# Reshaping a two-helix minibinder against a response regulator

The starting design was a 63-residue minibinder that laid both of its helices against a response regulator from Gulosibacter. All structures and binding effects described here are model predictions, and experiments might show something different.

Target sequence: MAPTSVVIVEPHLLVREGFSLILGAHPDFSVVGTADSVDAMVPLVNAEHPELLCVAAKFDDGTTVVDALERLLHVEGARPRVLLLTGKRDDEVVEVATRRGVVGVISKFSTPEDIVLAVRAAVRPDAAPAAR

Starting design: MNFKELIEIFIREAEELYEKLERLMREGGPDSEDEAEDVLEDFMAIVYWAKRWLQKLRRARRR

Backbone model:
């Protein structure tokens, strides 16, 4: 079974690299790149064609996951699935992003074990979405 | 990543968040409390992950 290709889009370096390390330790995933902004995400998606994006709710330039979802409408090839990385104050963004088709939501404060479980669930189309 | 690199990264990210709070103090408007709470959430996130990186380094050193 080929590993799921993953890109992580998160503004904070320690969080971004932490997710990359956790997922990279598991053979079912291959983290093929990381980005710190929606603008940096787009060329990476077009270059790597990942199956899954883990995308933060908000970015330093004022863009959000909603902006990322709009940009993904215009990428070449199949669009990746999007798993939303949330903080504790993102409920309104979560509701909008869920309506716009993210496949799940995970807290940035999750344990490594729960992160792996949530990412595995996100790659199964019929799995129930993660809470919050 | 080694200990010095971890601490340097944490300091840099914390300084960026500190600068956001200073700006809110000087120039804040009606949304300042919500914006400050967002900055504090970012502090919580980098602290959480810095501690996890530190725990990983401590385990590696014991070997």
């Amino acid at each position: 079974m080929a590993p799921t290709s993953v890109v992580i889009v998160e503004p904070h370096l320690l969080v971004r690299e932490g997710f990359s390390l956790i997922l990279g330790a598991h053979p079912d995933f291959s983290v093929v790149g990381t980005a710190d902004s929606v603008d940096a995400m787009v060329p990476l998606v077009n270059a790597e064609h990942p199956e899954l994006l883990c995308v933060a709710a908000k970015f330093d330039d004022g863009t959000t996951v909603v902006d990322a979802l709009e940009r993904l409408l215009h990428v070449e090839g199949a669009r990746p699935r999007v798993l939303l990385l949330t903080g504790k104050r993102d409920d309104e963004v979560v509701e909008v992003a869920t309506r716009r088709g993210v496949v799940g939501v995970i807290s940035k404060f999750s344990t490594p074990e729960d992160i792996v479980l949530a990412v595995r669930a996100a790659v199964r189309p019929d799995a129930a979405p993660a809470a919050r | 990543m080694n200990f010095k690199e971890l601490i340097e990264i944490f300091i840099r990210e914390a300084e960026e968040l500190y600068e956001k709070l200073e700006r809110l103090m000087r120039e804040g408007g009606p949304d300042s409390e919500d914006e400050a709470e967002d900055v504090l959430e970012d502090f919580m996130a980098i602290v959480y992950w810095a501690k996890r990186w530190l725990q990983k380094l401590r385990r590696a050193r014991r070997r």

The binder's first helix ran past the target's His12, Leu13 and Leu14. Its second helix set Trp49 into a largely hydrophobic patch, rested Met44, Ala45 and Tyr48 on the target's Phe109, and offered acidic side chains to the target's Lys58 and Arg89. Each trial mutated the best design so far, called the reference.

## Trial 1: M44L+W49L+R52F

The binder's Met44 touched the target's Lys88 and Phe109, and its Arg52 touched Pro112. Its Trp49 nestled among the target's Leu14, Val15, Gly18, Phe19, Ile22 and Ile115 and hydrogen-bonded to the Lys108 backbone. The triple mutant was predicted to bind far worse, and could not be placed reliably. Leucine lacks tryptophan's broad ring and hydrogen-bond donor, a plausible cause, although any of these mutations could have contributed.

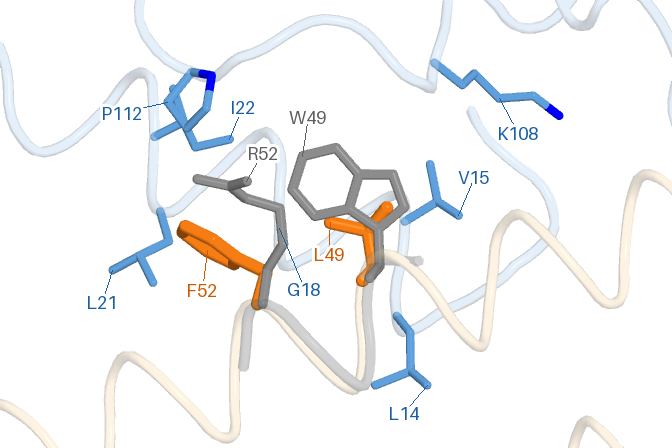
W49L and R52F near the target's Leu14, Val15, Lys108 and Pro112, with old side chains gray, new ones orange and target residues blue. Each close-up shows one of several predicted models, with close polar atoms joined by dashes; the text counts only contacts that most of the models share.

## Trial 2: W53T

The binder's Trp53, a turn beyond Trp49, lay against the target's Glu17, Gly18 and Leu21 and hydrogen-bonded to the Leu14 backbone. Threonine was predicted to diminish binding. It made no lasting contact, probably because it was too short, and new contacts elsewhere did not compensate.

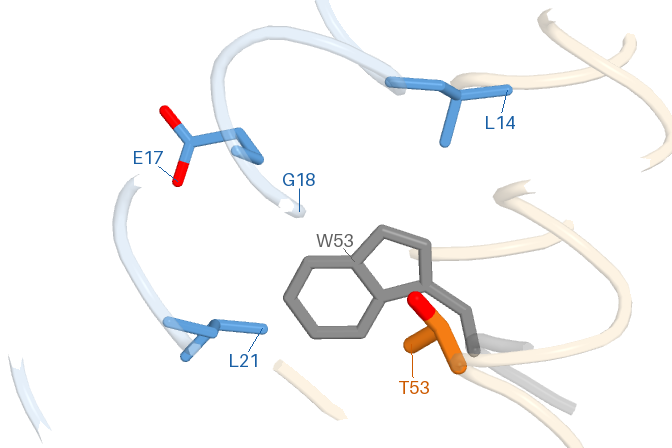
W53T beside the target's Leu14, Glu17, Gly18 and Leu21.

## Trial 3: E13L

On the binder's first helix, Glu13 leaned on the target's His12 and Leu13 and hydrogen-bonded to the latter's backbone. With leucine there, the design was predicted to bind far worse. No trustworthy pose emerged, perhaps because a hydrocarbon side chain cannot make that bond.

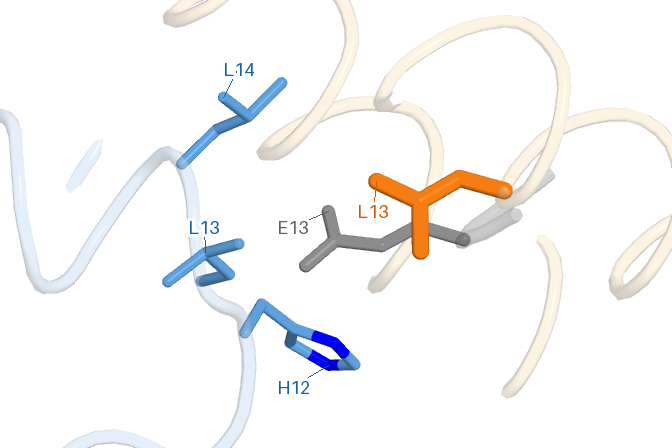
E13L with the target's His12, Leu13 and Leu14.

## Trial 4: R52I

Arg52, late in the binder's second helix, rested on the target's Pro112. Isoleucine was predicted to boost binding, and this design became the reference. The new side chain had no steady partner in this model, so the contacts did not explain the gain.

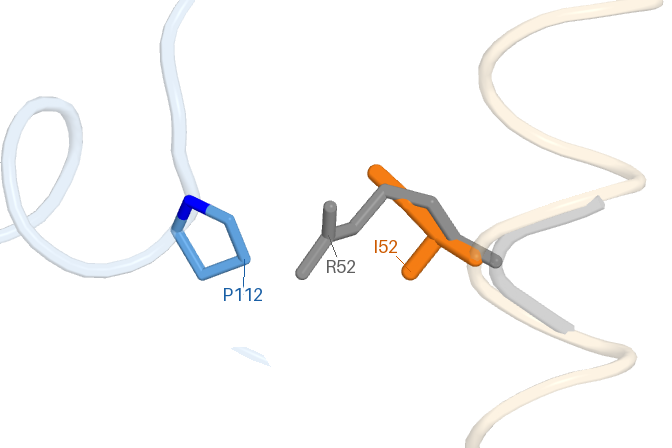
R52I near the target's Pro112.

## Trial 5: E13A+D38L+E41S

The binder's Glu13 held the target's Leu13 backbone, its Asp38 formed a salt bridge with Lys58, and its Glu41 touched Gly87 and Lys88. Together, the mutations were predicted to diminish binding. Ala13 lost contact, Leu38 met Lys58 without a charge to pair, and Ser41 only grazed the target. Losing the hydrogen bond and salt bridge probably hurt, but their effects could not be separated.

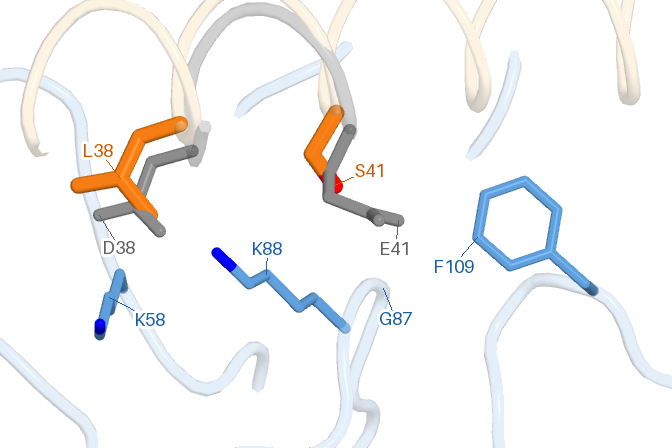
E41S and D38L near the target's Lys58, Gly87, Lys88 and Phe109.

## Trial 6: E37A

In the reference, Glu37 on the binder's second helix had no persistent target contact. Alanine left predicted binding about the same and was not kept. It touched the target's Arg89, apparently to little benefit.

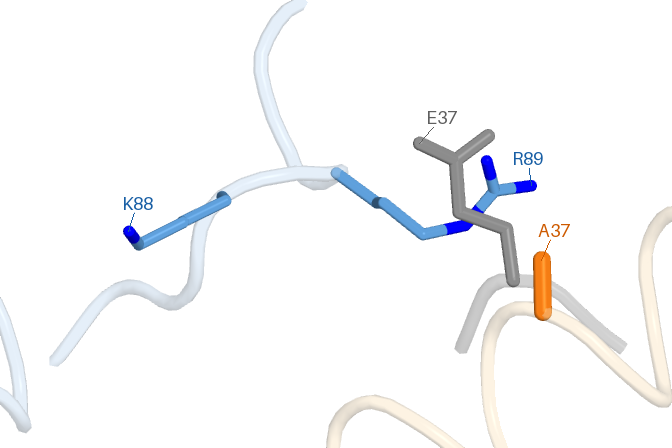
E37A beside the target's Lys88 and Arg89.

## Trial 7: I46V

Ile46, on the binder's second helix, sat against the target's His12. The valine variant was predicted to bind about as well, so the reference stood. Valine preserved that contact, suggesting that isoleucine's extra carbon was dispensable.

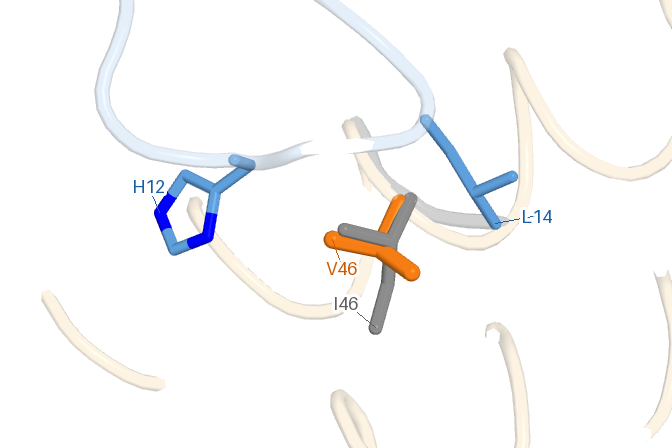
I46V with the target's His12 and Leu14.

## Trial 8: E41N

The binder's Glu41 lay along the target loop containing Gly87 and Lys88. With asparagine, the design was predicted to bind better and became the reference. Asn41 only brushed those residues and Phe109. Meanwhile, the binder's Glu37 gained a salt bridge to Lys88, although its Asp38 approached the target's similarly charged Asp91. Removing a long, charged side chain may have let the helix settle differently against this loop.

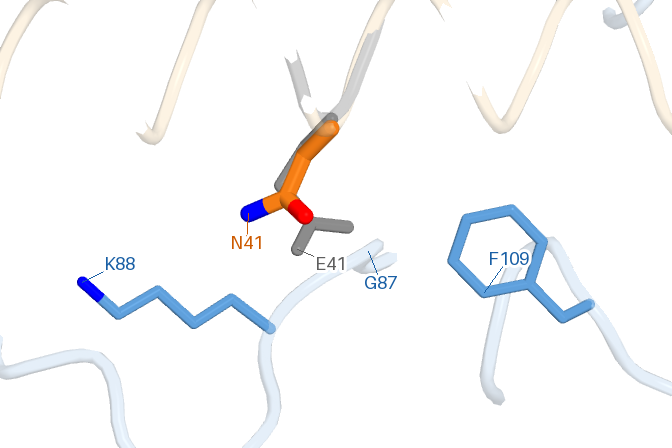
E41N near the target's Gly87, Lys88 and Phe109.

## Trial 9: E13D

The binder's Glu13 still reached the target's His12 and the Leu13 backbone. Aspartate, with the same charge and one carbon fewer, was predicted to diminish binding sharply. Yet it hydrogen-bonded to the backbones of both Leu13 and Leu14. The shorter reach may have forced a poorer overall fit, since the binder's Glu16 now sat near another negative charge, the target's Asp60.

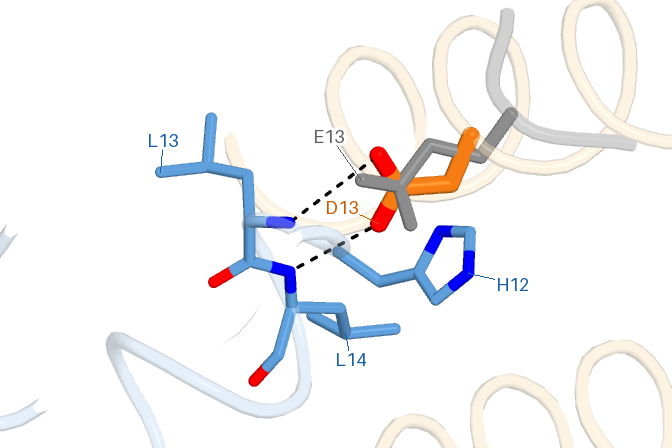
E13D beside the target's His12, Leu13 and Leu14.

## Trial 10: I9N+N41V+W53H

The binder's Ile9 touched the target's Leu13 and Leu14, its Asn41 skimmed Gly87, Lys88 and Phe109, and its Trp53 lay along the helix bearing Gly18. This combination was predicted to boost binding and was carried forward as the reference.

Asn9 kept the Leu13 contact, and Val41 settled against Gly87 and Phe109. His53 hydrogen-bonded to the Leu14 and Gly18 backbones while touching Glu17. The binder's Met1 also reached Leu14 and Glu17, and its Glu13 added a bond to the Leu14 backbone. A compact hydrophobic group plausibly suited Phe109, and a polar ring the exposed backbone, but no single mutation could be credited.

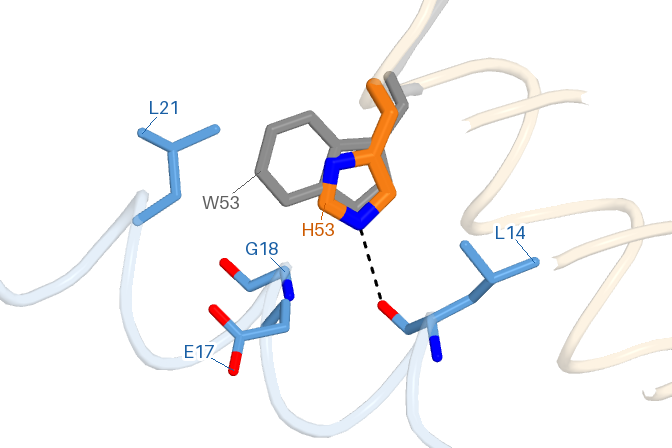
W53H with the target's Leu14, Glu17, Gly18 and Leu21.

## Trial 11: D34E

Asp34, early in the binder's second helix, no longer had a regular partner. Glutamate made little difference to predicted binding and was not adopted. It came near the target's Asp91, a like charge offering no attraction.

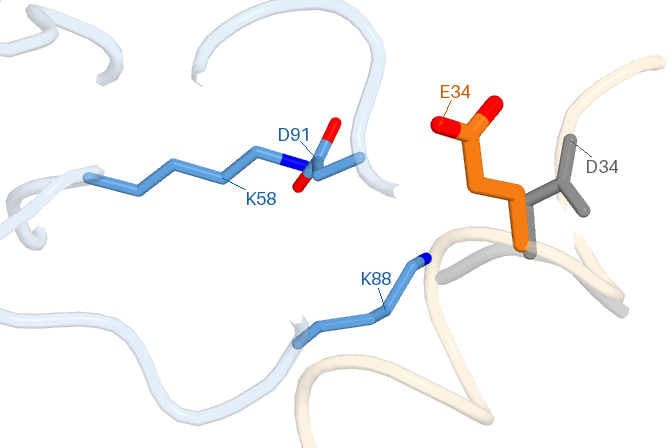
D34E near the target's Lys58, Lys88 and Asp91.

## Trial 12: Y18I

Tyr18 on the binder's first helix did not steadily engage the target. Predicted binding was essentially unchanged with isoleucine, and the reference stayed. Ile18 also made no lasting contact, consistent with a position outside the interface.

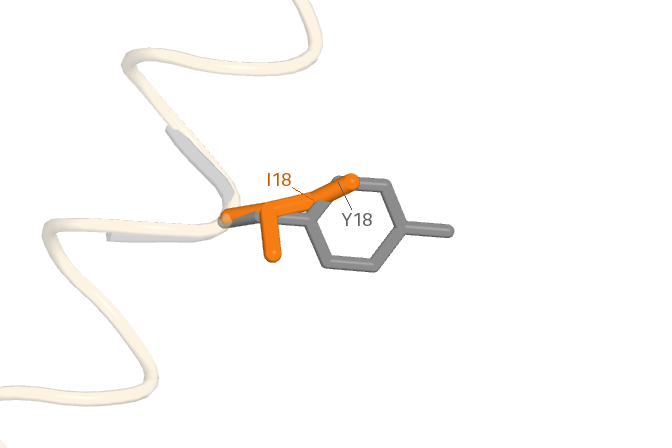
Y18I, with no target residue close enough to be drawn.

## Trial 13: M44V+W49V+H53V

The binder's Met44 touched the target's Phe109, its Trp49 filled the hydrophobic patch, and its His53 bonded to the Leu14 and Gly18 backbones. The valine-substituted design was predicted to bind far worse. Val44 retained Phe109, but Val49 reached only the target's Val15, and Val53 only Leu21. Losing the rings' packing and hydrogen bonds was the likely cause, though the mutations' individual shares were unknown.

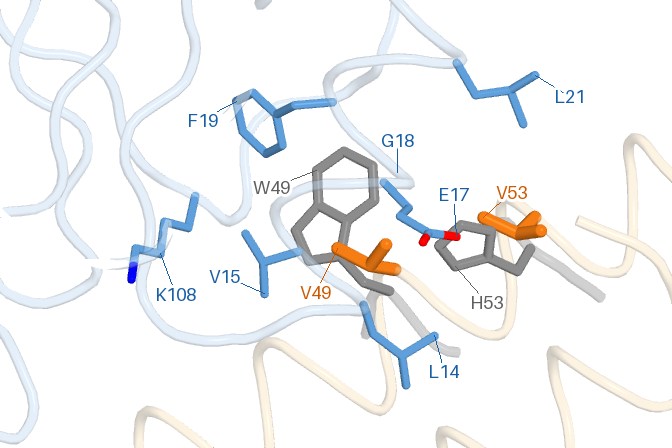
W49V and H53V near the target's Leu14, Val15, Gly18, Leu21 and Lys108.

## Trial 14: R12Y

Arg12 on the binder's first helix just grazed the target's Leu13. Tyrosine was predicted to leave binding much as it was, and was not retained. It found no stable partner, suggesting that the glancing contact mattered little.

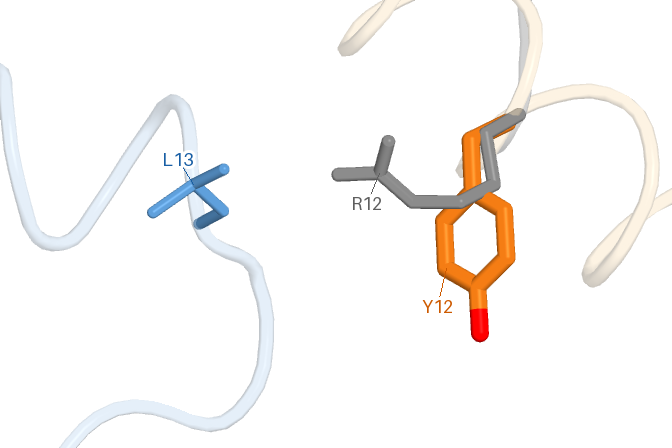
R12Y beside the target's Leu13.

## Trial 15: L17Y

Leu17, also on the binder's first helix, scarcely reached the target's His12. The tyrosine mutant was predicted to bind worse. Tyr17 pressed against His12 and hydrogen-bonded to it, while the binder's Ile46 lost its contact there. The bulkier ring may have disturbed a fit worth more than the added bond.

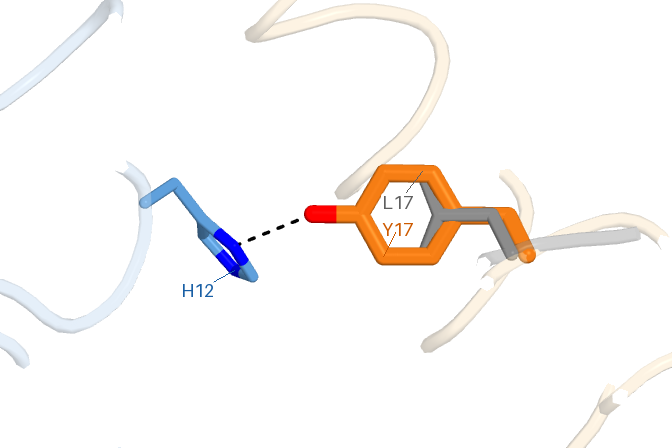
L17Y next to the target's His12.

## Trial 16: V41Y+D42L+W49M

The binder's Val41 touched the target's Gly87 and Phe109, its Asp42 hydrogen-bonded to His12, and its Trp49 occupied the hydrophobic patch. Replacing them was predicted to diminish binding greatly, leaving no dependable pose to inspect. Crowding at position 41 and lost hydrogen bonds at 42 and 49 were all possible causes.

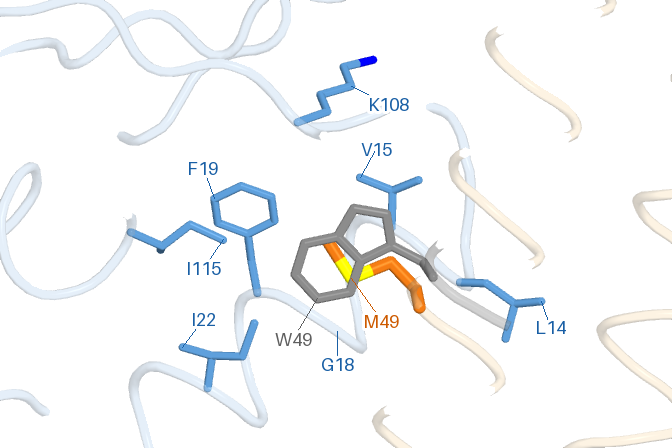
W49M among the target's Leu14, Val15, Phe19, Ile22, Lys108 and Ile115.

## The final design

The best design came from trial 10 and carried I9N+E41V+R52I+W53H relative to the start. It was predicted to bind far better than the starting design, with a confidently modelled interface in which the binder's Ile52 did touch the target's Pro112.

Final sequence: MNFKELIENFIREAEELYEKLERLMREGGPDSEDEAEDVLVDFMAIVYWAKIHLQKLRRARRR

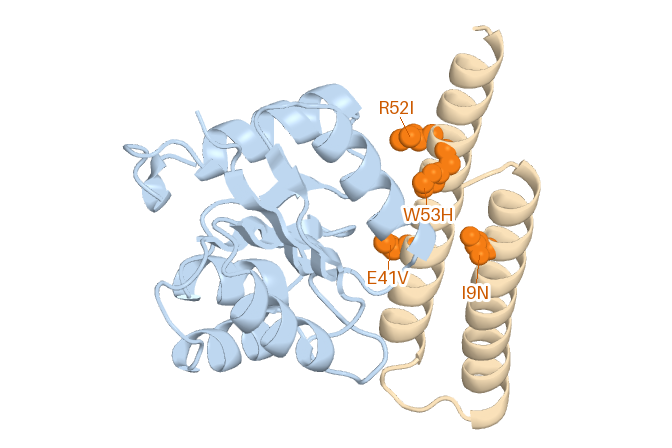
The final complex, with the target pale blue, the binder pale orange and side chains that differ from the start as orange spheres.

## What this target wants

The predictions favored glutamate at binder position 13, reaching the backbone of the target's Leu13 and Leu14. Length and polarity both seemed to matter, since aspartate and leucine each carried a large cost. They also favored tryptophan at 49, covering the hydrophobic patch and bonding to the target's Lys108 backbone, although it was only ever replaced alongside other residues. At 53, the preferred designs had a ring able to hydrogen-bond, either histidine or tryptophan.

Around these anchors, the models preferred isoleucine to arginine at 52 and a compact, uncharged residue at 41. The best design also kept Asp42 on the target's His12, Met44, Ala45 and Tyr48 around the target's Phe109, and acids at 37 and 38 facing target lysines. The predictions argued against small side chains at 49 and 53, and against a bulky tyrosine at 17, even though it offered a new hydrogen bond.